Mutating a minibinder against a bacterial DUF937 domain-containing protein

Target sequence: MDWMQIIKIGAEYIQNNDDESTTGIDVENITQALQGVLGGEGGSIDITSLIAKAQSGGLMEIVSSWIGSGENAPIDPDTVTQLVSNDKVQQLAQQLGISQESAKKALADALPAVVDQATNEDPSLAEQLLSQVGGLQGAMDMIKKLF

Starting binder: SEEEENNRRFREFMRRSAELVRRYSRGDMEGKRRLKRVYEDGVEYMMERGLGRDLAVFVHFTLMALLRAREILRRRQ

Predicted structure:
Amino acid sequence: MDWMQIIKIGAEYIQNNDDESTTGIDVENITQALQGVLGGEGGSIDITSLIAKAQSGGLMEIVSSWIGSGENAPIDPDTVTQLVSNDKVQQLAQQLGISQESAKKALADALPAVVDQATNEDPSLAEQLLSQVGGLQGAMDMIKKLF
Amino acid sequence: SEEEENNRRFREFMRRSAELVRRYSRGDMEGKRRLKRVYEDGVEYMMERGLGRDLAVFVHFTLMALLRAREILRRRQ
């Protein structure tokens, strides 16, 4: 599944949520706005950056549920700003003509599915995470020293 | 299914570890001790089942969490 198909799934979650300000927006417009907010310089979501933000915000329990193939834990709209910067929330709100509160809710509704799909069957995720910390053995050796 | 059970166990390891890291960050050394045990059990579980992606996430999380907890506790001195 390519990235734009993944983003469209996220946009469909927004279009079908319980917020009238977003359910009336054409899914293609939501897709384009969501791509502008979640797409990195490579054109897709940067999962390792997201995980780093989740760790800094104390949200790894929630985000880890999105990485697995099971049910995704919900995230509160006010908490989503720890994963998606306030500037990106404002950008989404402006592009869709909605309030920042509705933009936070939209991201909270879409992000679990987007992360779930983006990390599903991604064989490179392990390599990306471990390269940041010196490989699996290097990370485990450091952990042993920190206990 | 086996896949569903593995995903459930992975989430339990992550949830428990996150809980214990918060205790350790507050200076609770029993929290640190229990975190070490959860880490060791989780690594063993994921290695035995060949869950390489889950292991990478769990080890990365644990390392970053321990470094963050050490920094928090250092600043309290």

All structures and changes in binding described here were computed, not measured.

1. The first variant carried V57Y, in binder helix 3, where valine had rested against target L129. Predicted affinity rose, and this became the running best. The tyrosine kept that contact and also reached target I67, T119 and A126, so its larger ring probably filled space that valine had left open.

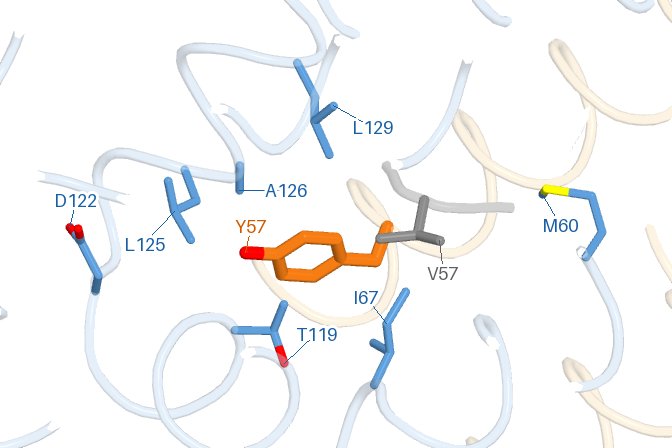
V57Y near target I67, T119, A126 and L129, with the old side chain gray, the new one orange and target residues blue. Only one of the repeated predictions is pictured each time, with dashes for its possible hydrogen bonds; the description keeps to bonds found in a majority of the models.

2. Next came N7A, K32T and L63P, one in each helix. N7 had hydrogen-bonded to target S69, K32 had touched F147, and L63 had nestled among V133, A139, M142 and I143. The variant ranked far lower. The binder shifted, alanine lost the hydrogen bond, and proline kept only target M142 and I143. Proline may have distorted helix 3, though its effect was not isolated.

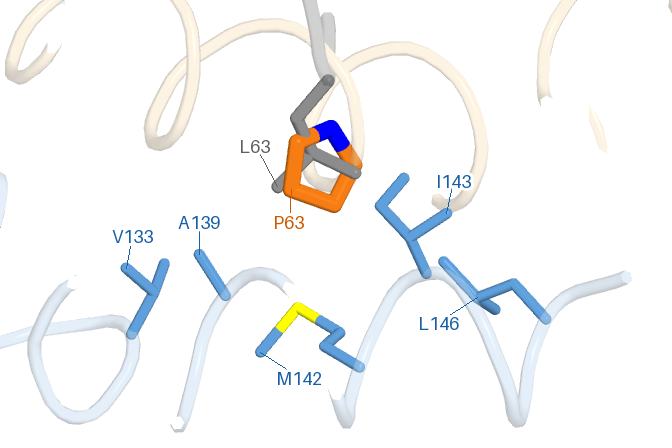
L63P beside target V133, A139, M142 and I143.

3. L55R, Y57H and L63I changed helix 3, where L55 had touched target L136, Y57 the patch around T119, and L63 the one around M142. By the model, this variant was far less likely to bind. It could not be placed reliably on the target, leaving no contacts to explain the result.

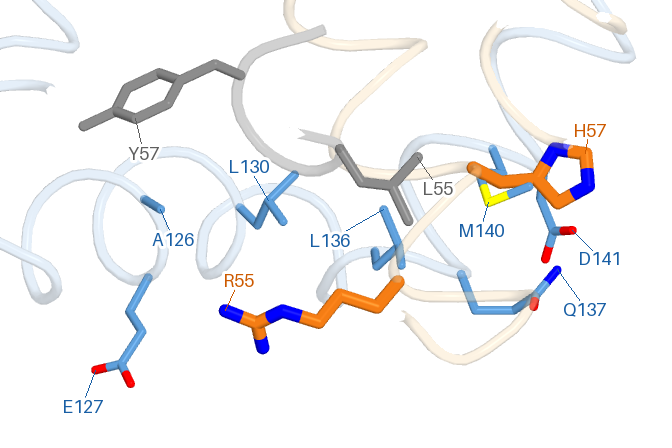
Y57H and L55R overlaid on the earlier design's pose, near target A126, L130 and L136.

4. Y57F removed the hydroxyl from the ring lying on target I67, T119, A126 and L129, while T62Y enlarged a helix 3 residue touching target I143. Predicted affinity fell. F57 lost target L129, although Y62 gained F147. Either the missing hydroxyl or the added bulk could have been responsible.

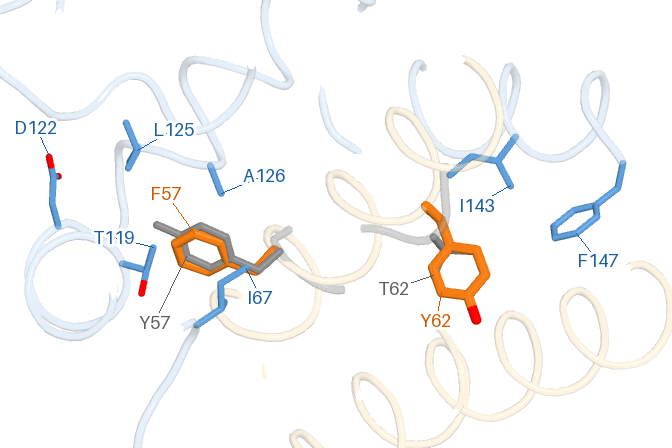
Y57F and T62Y with target I67, T119, A126, I143 and F147.

5. This variant combined V21A, H60F and L67R. V21, in helix 1, had made no lasting target contact; in helix 3, H60 had touched target L129, and L67 target L146. It ranked higher, and all three mutations entered the running best. F60 added target I51 and L130, while A21 stayed off the interface and R67 still met L146. A nonpolar ring plausibly suited this greasy patch better than histidine, but H60F was not tested alone.

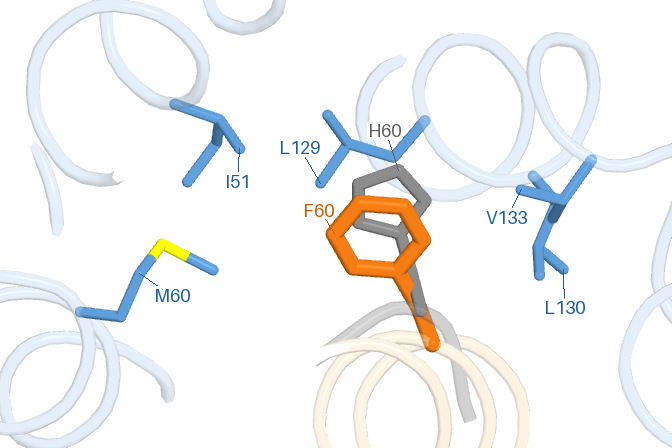
H60F among target I51, M60, L129, L130 and V133.

6. F60N and F61Y came with the reversal R67L. Binder F60 had covered target I51, L129 and L130, F61 had met target I51, M60, S64 and I67, and R67 had touched L146. Together the mutations were predicted to destabilize the complex greatly. N60 retained only target L130, and Y61 only target M60, suggesting that polar groups fitted this largely hydrophobic surface poorly.

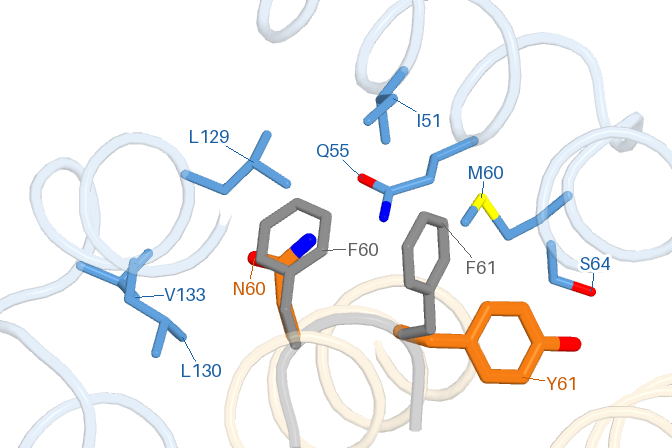
F60N and F61Y near target I51, M60, S64, L129 and L130.

7. K36M and Y39I in helix 2, with L66V in helix 3, altered residues surrounding target F147. Y39 and L66 had also touched target I143, and L66 had reached L146. Predicted affinity fell sharply. All three still met F147, but V66 lost I143. Shorter, branched side chains may have loosened this cluster.

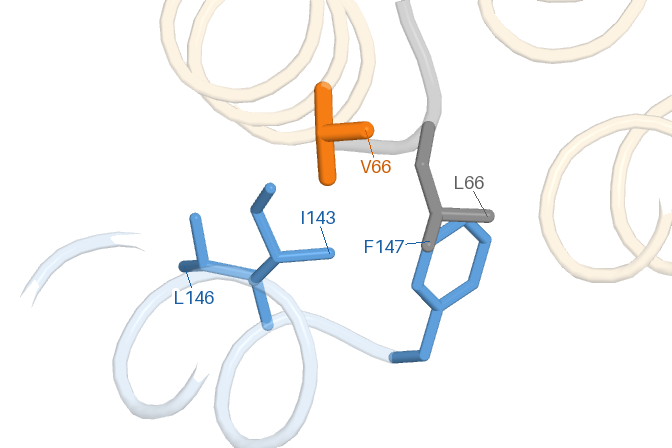
L66V beside target I143, L146 and F147.

8. N7D alone replaced the helix 1 asparagine that had hydrogen-bonded to target S69. The variant ranked far worse. D7 had no stable target contact, and binder R11 also lost its bond to the S69 backbone. The neutral amide, which can donate hydrogen bonds, seemed to suit this loop better than a charged carboxylate.

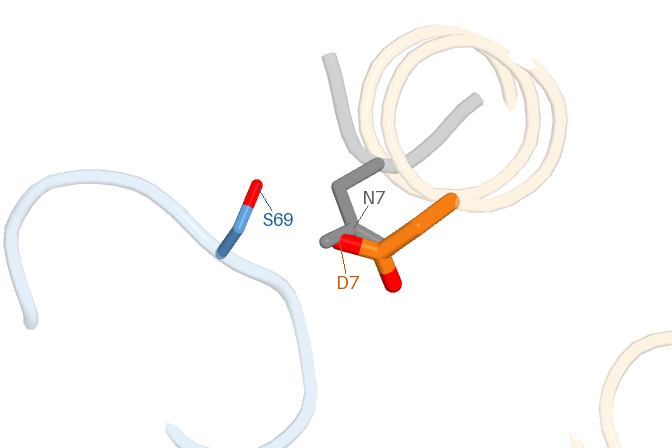
N7D next to target S69.

9. T62I and R67F put hydrophobic side chains at helix 3 positions that had touched target I143 and L146, respectively. The model made binding far less likely. No dependable arrangement of the complex emerged, so the cause remained unclear.

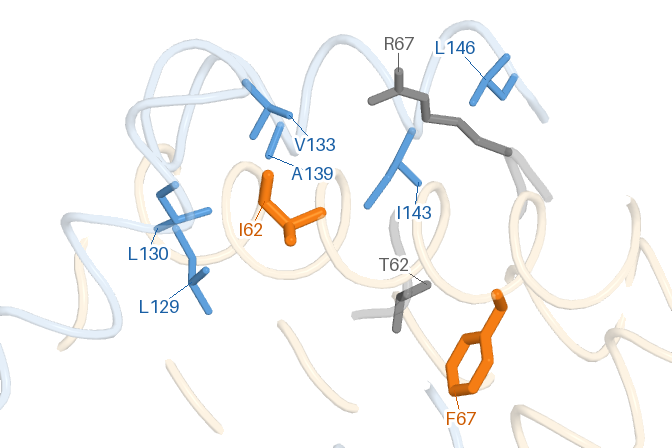
T62I and R67F overlaid on the earlier design's pose, near target V133, I143 and L146.

10. N7D returned alongside K36R and L66F. The old residues had contacted, in turn, target S69, F147, and the cluster of I143, L146 and F147. This combination ranked far lower. Here D7 kept its bond to S69 and R36 stayed on F147, but F66 held only L146, from which binder R70 parted. The ring may have been too bulky, although N7D had already been costly alone.

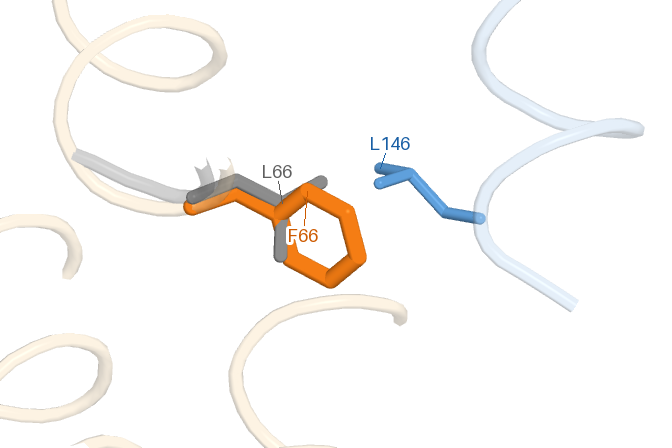
L66F beside target L146, with the old binder overlaid on the new pose.

11. Y57K and R67N replaced the ring on target I67, T119, A126 and L129, and the arginine on target L146. A large fall in predicted affinity followed. K57 hydrogen-bonded to target N120 and the backbones of I67 and T119 but left A126 and L129, while N67 only grazed L146. The new hydrogen bonds apparently could not offset the lost packing.

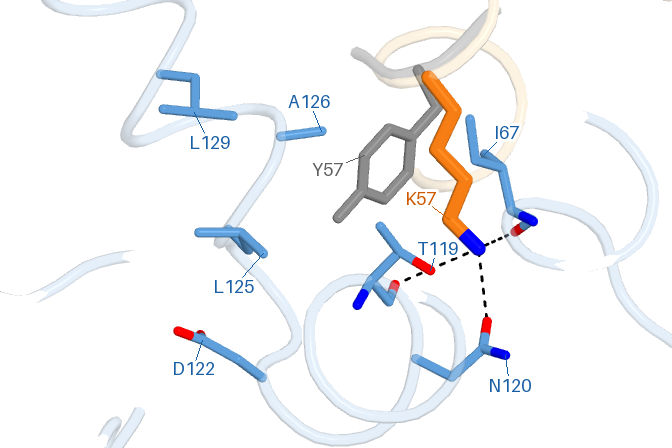
Y57K among target I67, T119, N120, A126 and L129.

12. R11M and E19K in helix 1 accompanied Y39F in helix 2. R11 had bonded to the backbone of target S69, E19 had brushed E61, and Y39 had lain on I143 and F147. The variant ranked far worse. M11 lost the bond and moved to target S65, K19 had no steady partner, and F39 added target M140. A weaker hold on the S69 loop was one plausible cause.

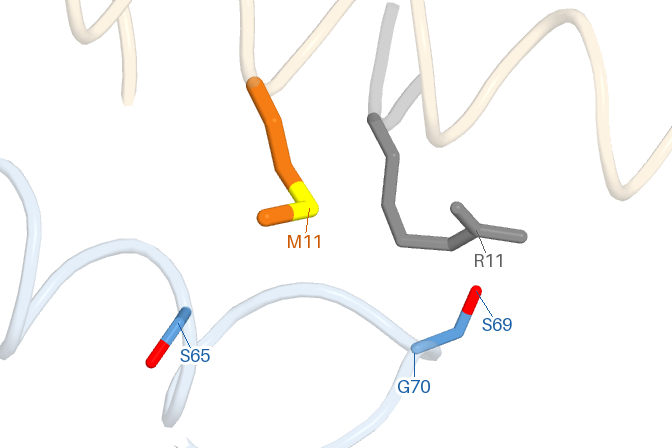
R11M near target S65, S69 and G70.

13. F61A removed the helix 3 ring that had contacted target I51, M60, S64 and I67. It was predicted to destabilize the complex. Alanine only skimmed target Q55 and M60, probably leaving a hydrophobic space unfilled.

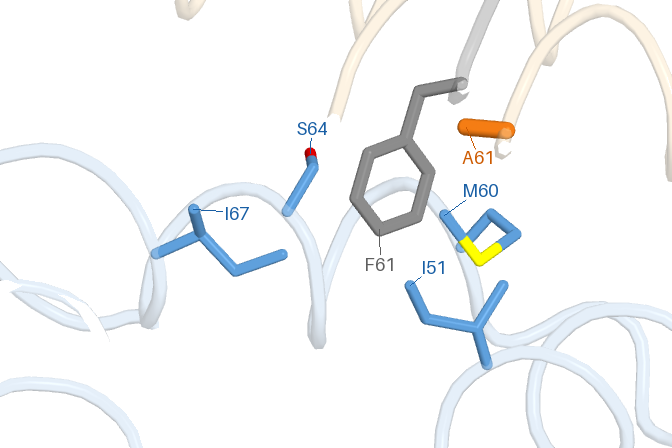
F61A with target I51, M60, S64 and I67.

14. Y57F was paired with F60I, changing rings that had shared target L129, with F60 also touching I51 and L130. Predicted affinity dropped steeply. F57 kept the tyrosine's partners this time, whereas I60 lost target I51. Isoleucine's shorter reach may have mattered, but so may the missing hydroxyl.

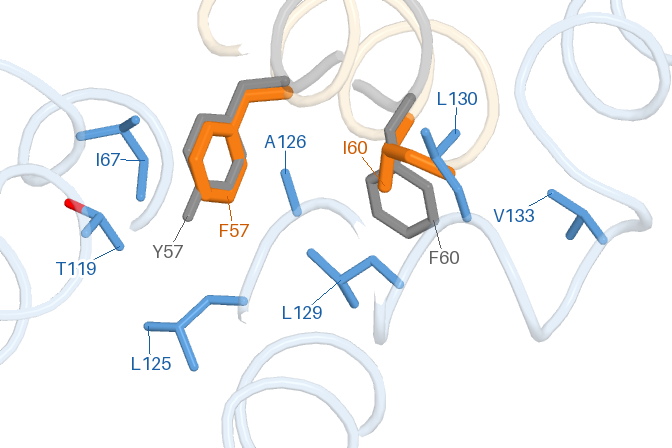
Y57F and F60I near target I67, T119, A126, L129 and L130.

15. G31A in helix 2 and R68E in helix 3 changed residues with no persistent target contact. The variant ranked better and became the running best. Neither new residue engaged the target, so contacts did not explain the gain. Alanine might have steadied its helix, or the charge reversal might have helped at a distance.

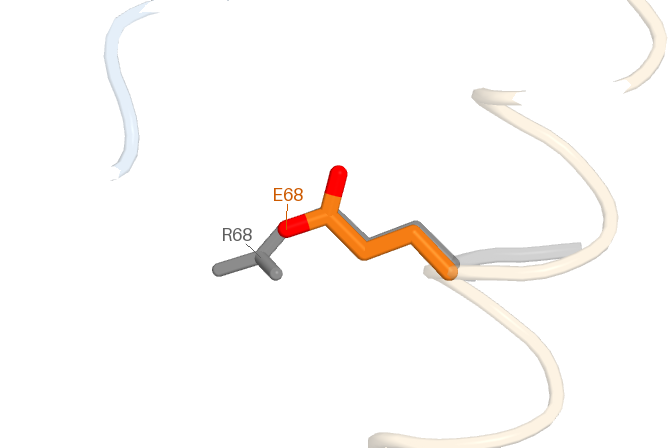
R68E, with no target residue near enough to be drawn.

16. N7D, Y57L and R67L came together. N7 had bonded to target S69, Y57 had spanned target I67, T119, A126 and L129, and R67 had by now only brushed V133 and L146. By the model, binding became much less likely. The binder shifted, D7 left S69, and L57 kept only A126, though binder L67 settled on L146. Weakening two anchors at once probably accounted for the loss.

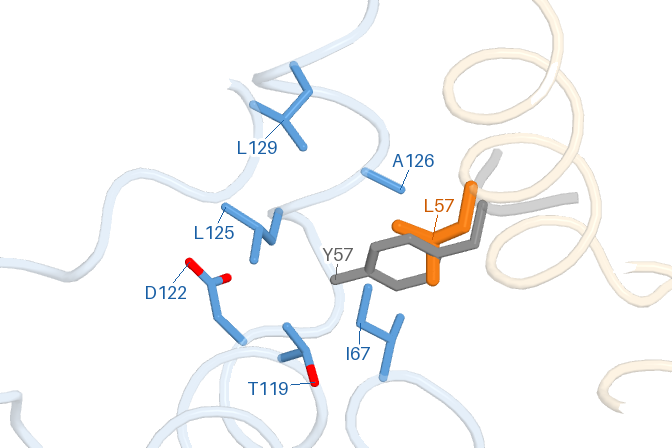
Y57L among target I67, T119, A126 and L129.

17. F10L shrank a helix 1 residue lying on target I67 and G68, and V43H changed a helix 2 residue that had grazed target M140. The variant ranked lower. L10 lost its hold on the target, while H43 remained at the edge of M140. Leucine may have been too short to reach the loop, though the mutations were not separated.

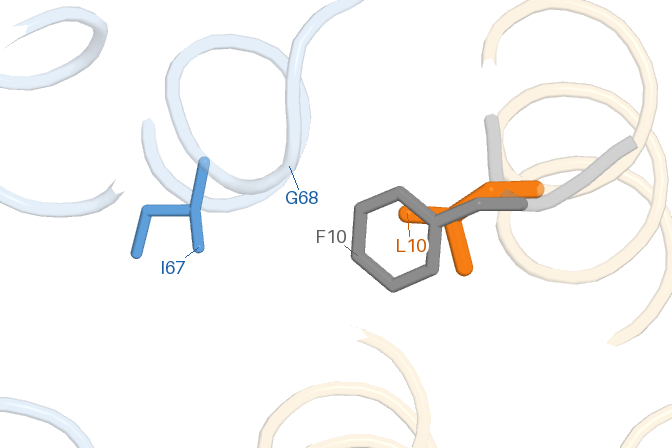
F10L beside target I67 and G68.

The overall best was variant 15, carrying V21A, G31A, V57Y, H60F, L67R and R68E. It ranked far better than the starting binder, and its interface was predicted with confidence.

Final binder: SEEEENNRRFREFMRRSAELARRYSRGDMEAKRRLKRVYEDGVEYMMERGLGRDLAYFVFFTLMALREAREILRRRQ

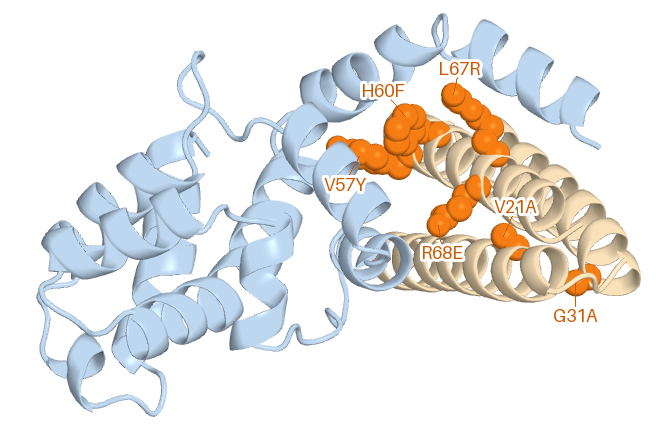
The whole final complex, with the target pale blue, the binder pale orange and the side chains changed from the start as orange spheres.

The predictions favored a hydrophobic face on binder helix 3, led by three aromatic residues: tyrosine at 57 against target I67, T119, A126 and L129, phenylalanine at 60 against I51, L129 and L130, and phenylalanine at 61 against I51, M60, S64 and I67. Single mutations supported the rings at 57 and 61, whereas the evidence at 60 came from combinations. Binder L55, V59, T62, L63 and L66, helped by Y39, covered the target's hydrophobic C-terminal stretch. On helix 1, the predictions favored asparagine at 7 and arginine at 11 for hydrogen bonds to target S69, with phenylalanine at 10 lying along the same loop.

They argued most directly against aspartate at binder position 7 and alanine at 61. Less certainly, because the mutations came in groups, they disfavored smaller or more polar replacements for the interface rings, proline within helix 3, extra bulk at 62, and either shrinking or enlarging the leucine at 66.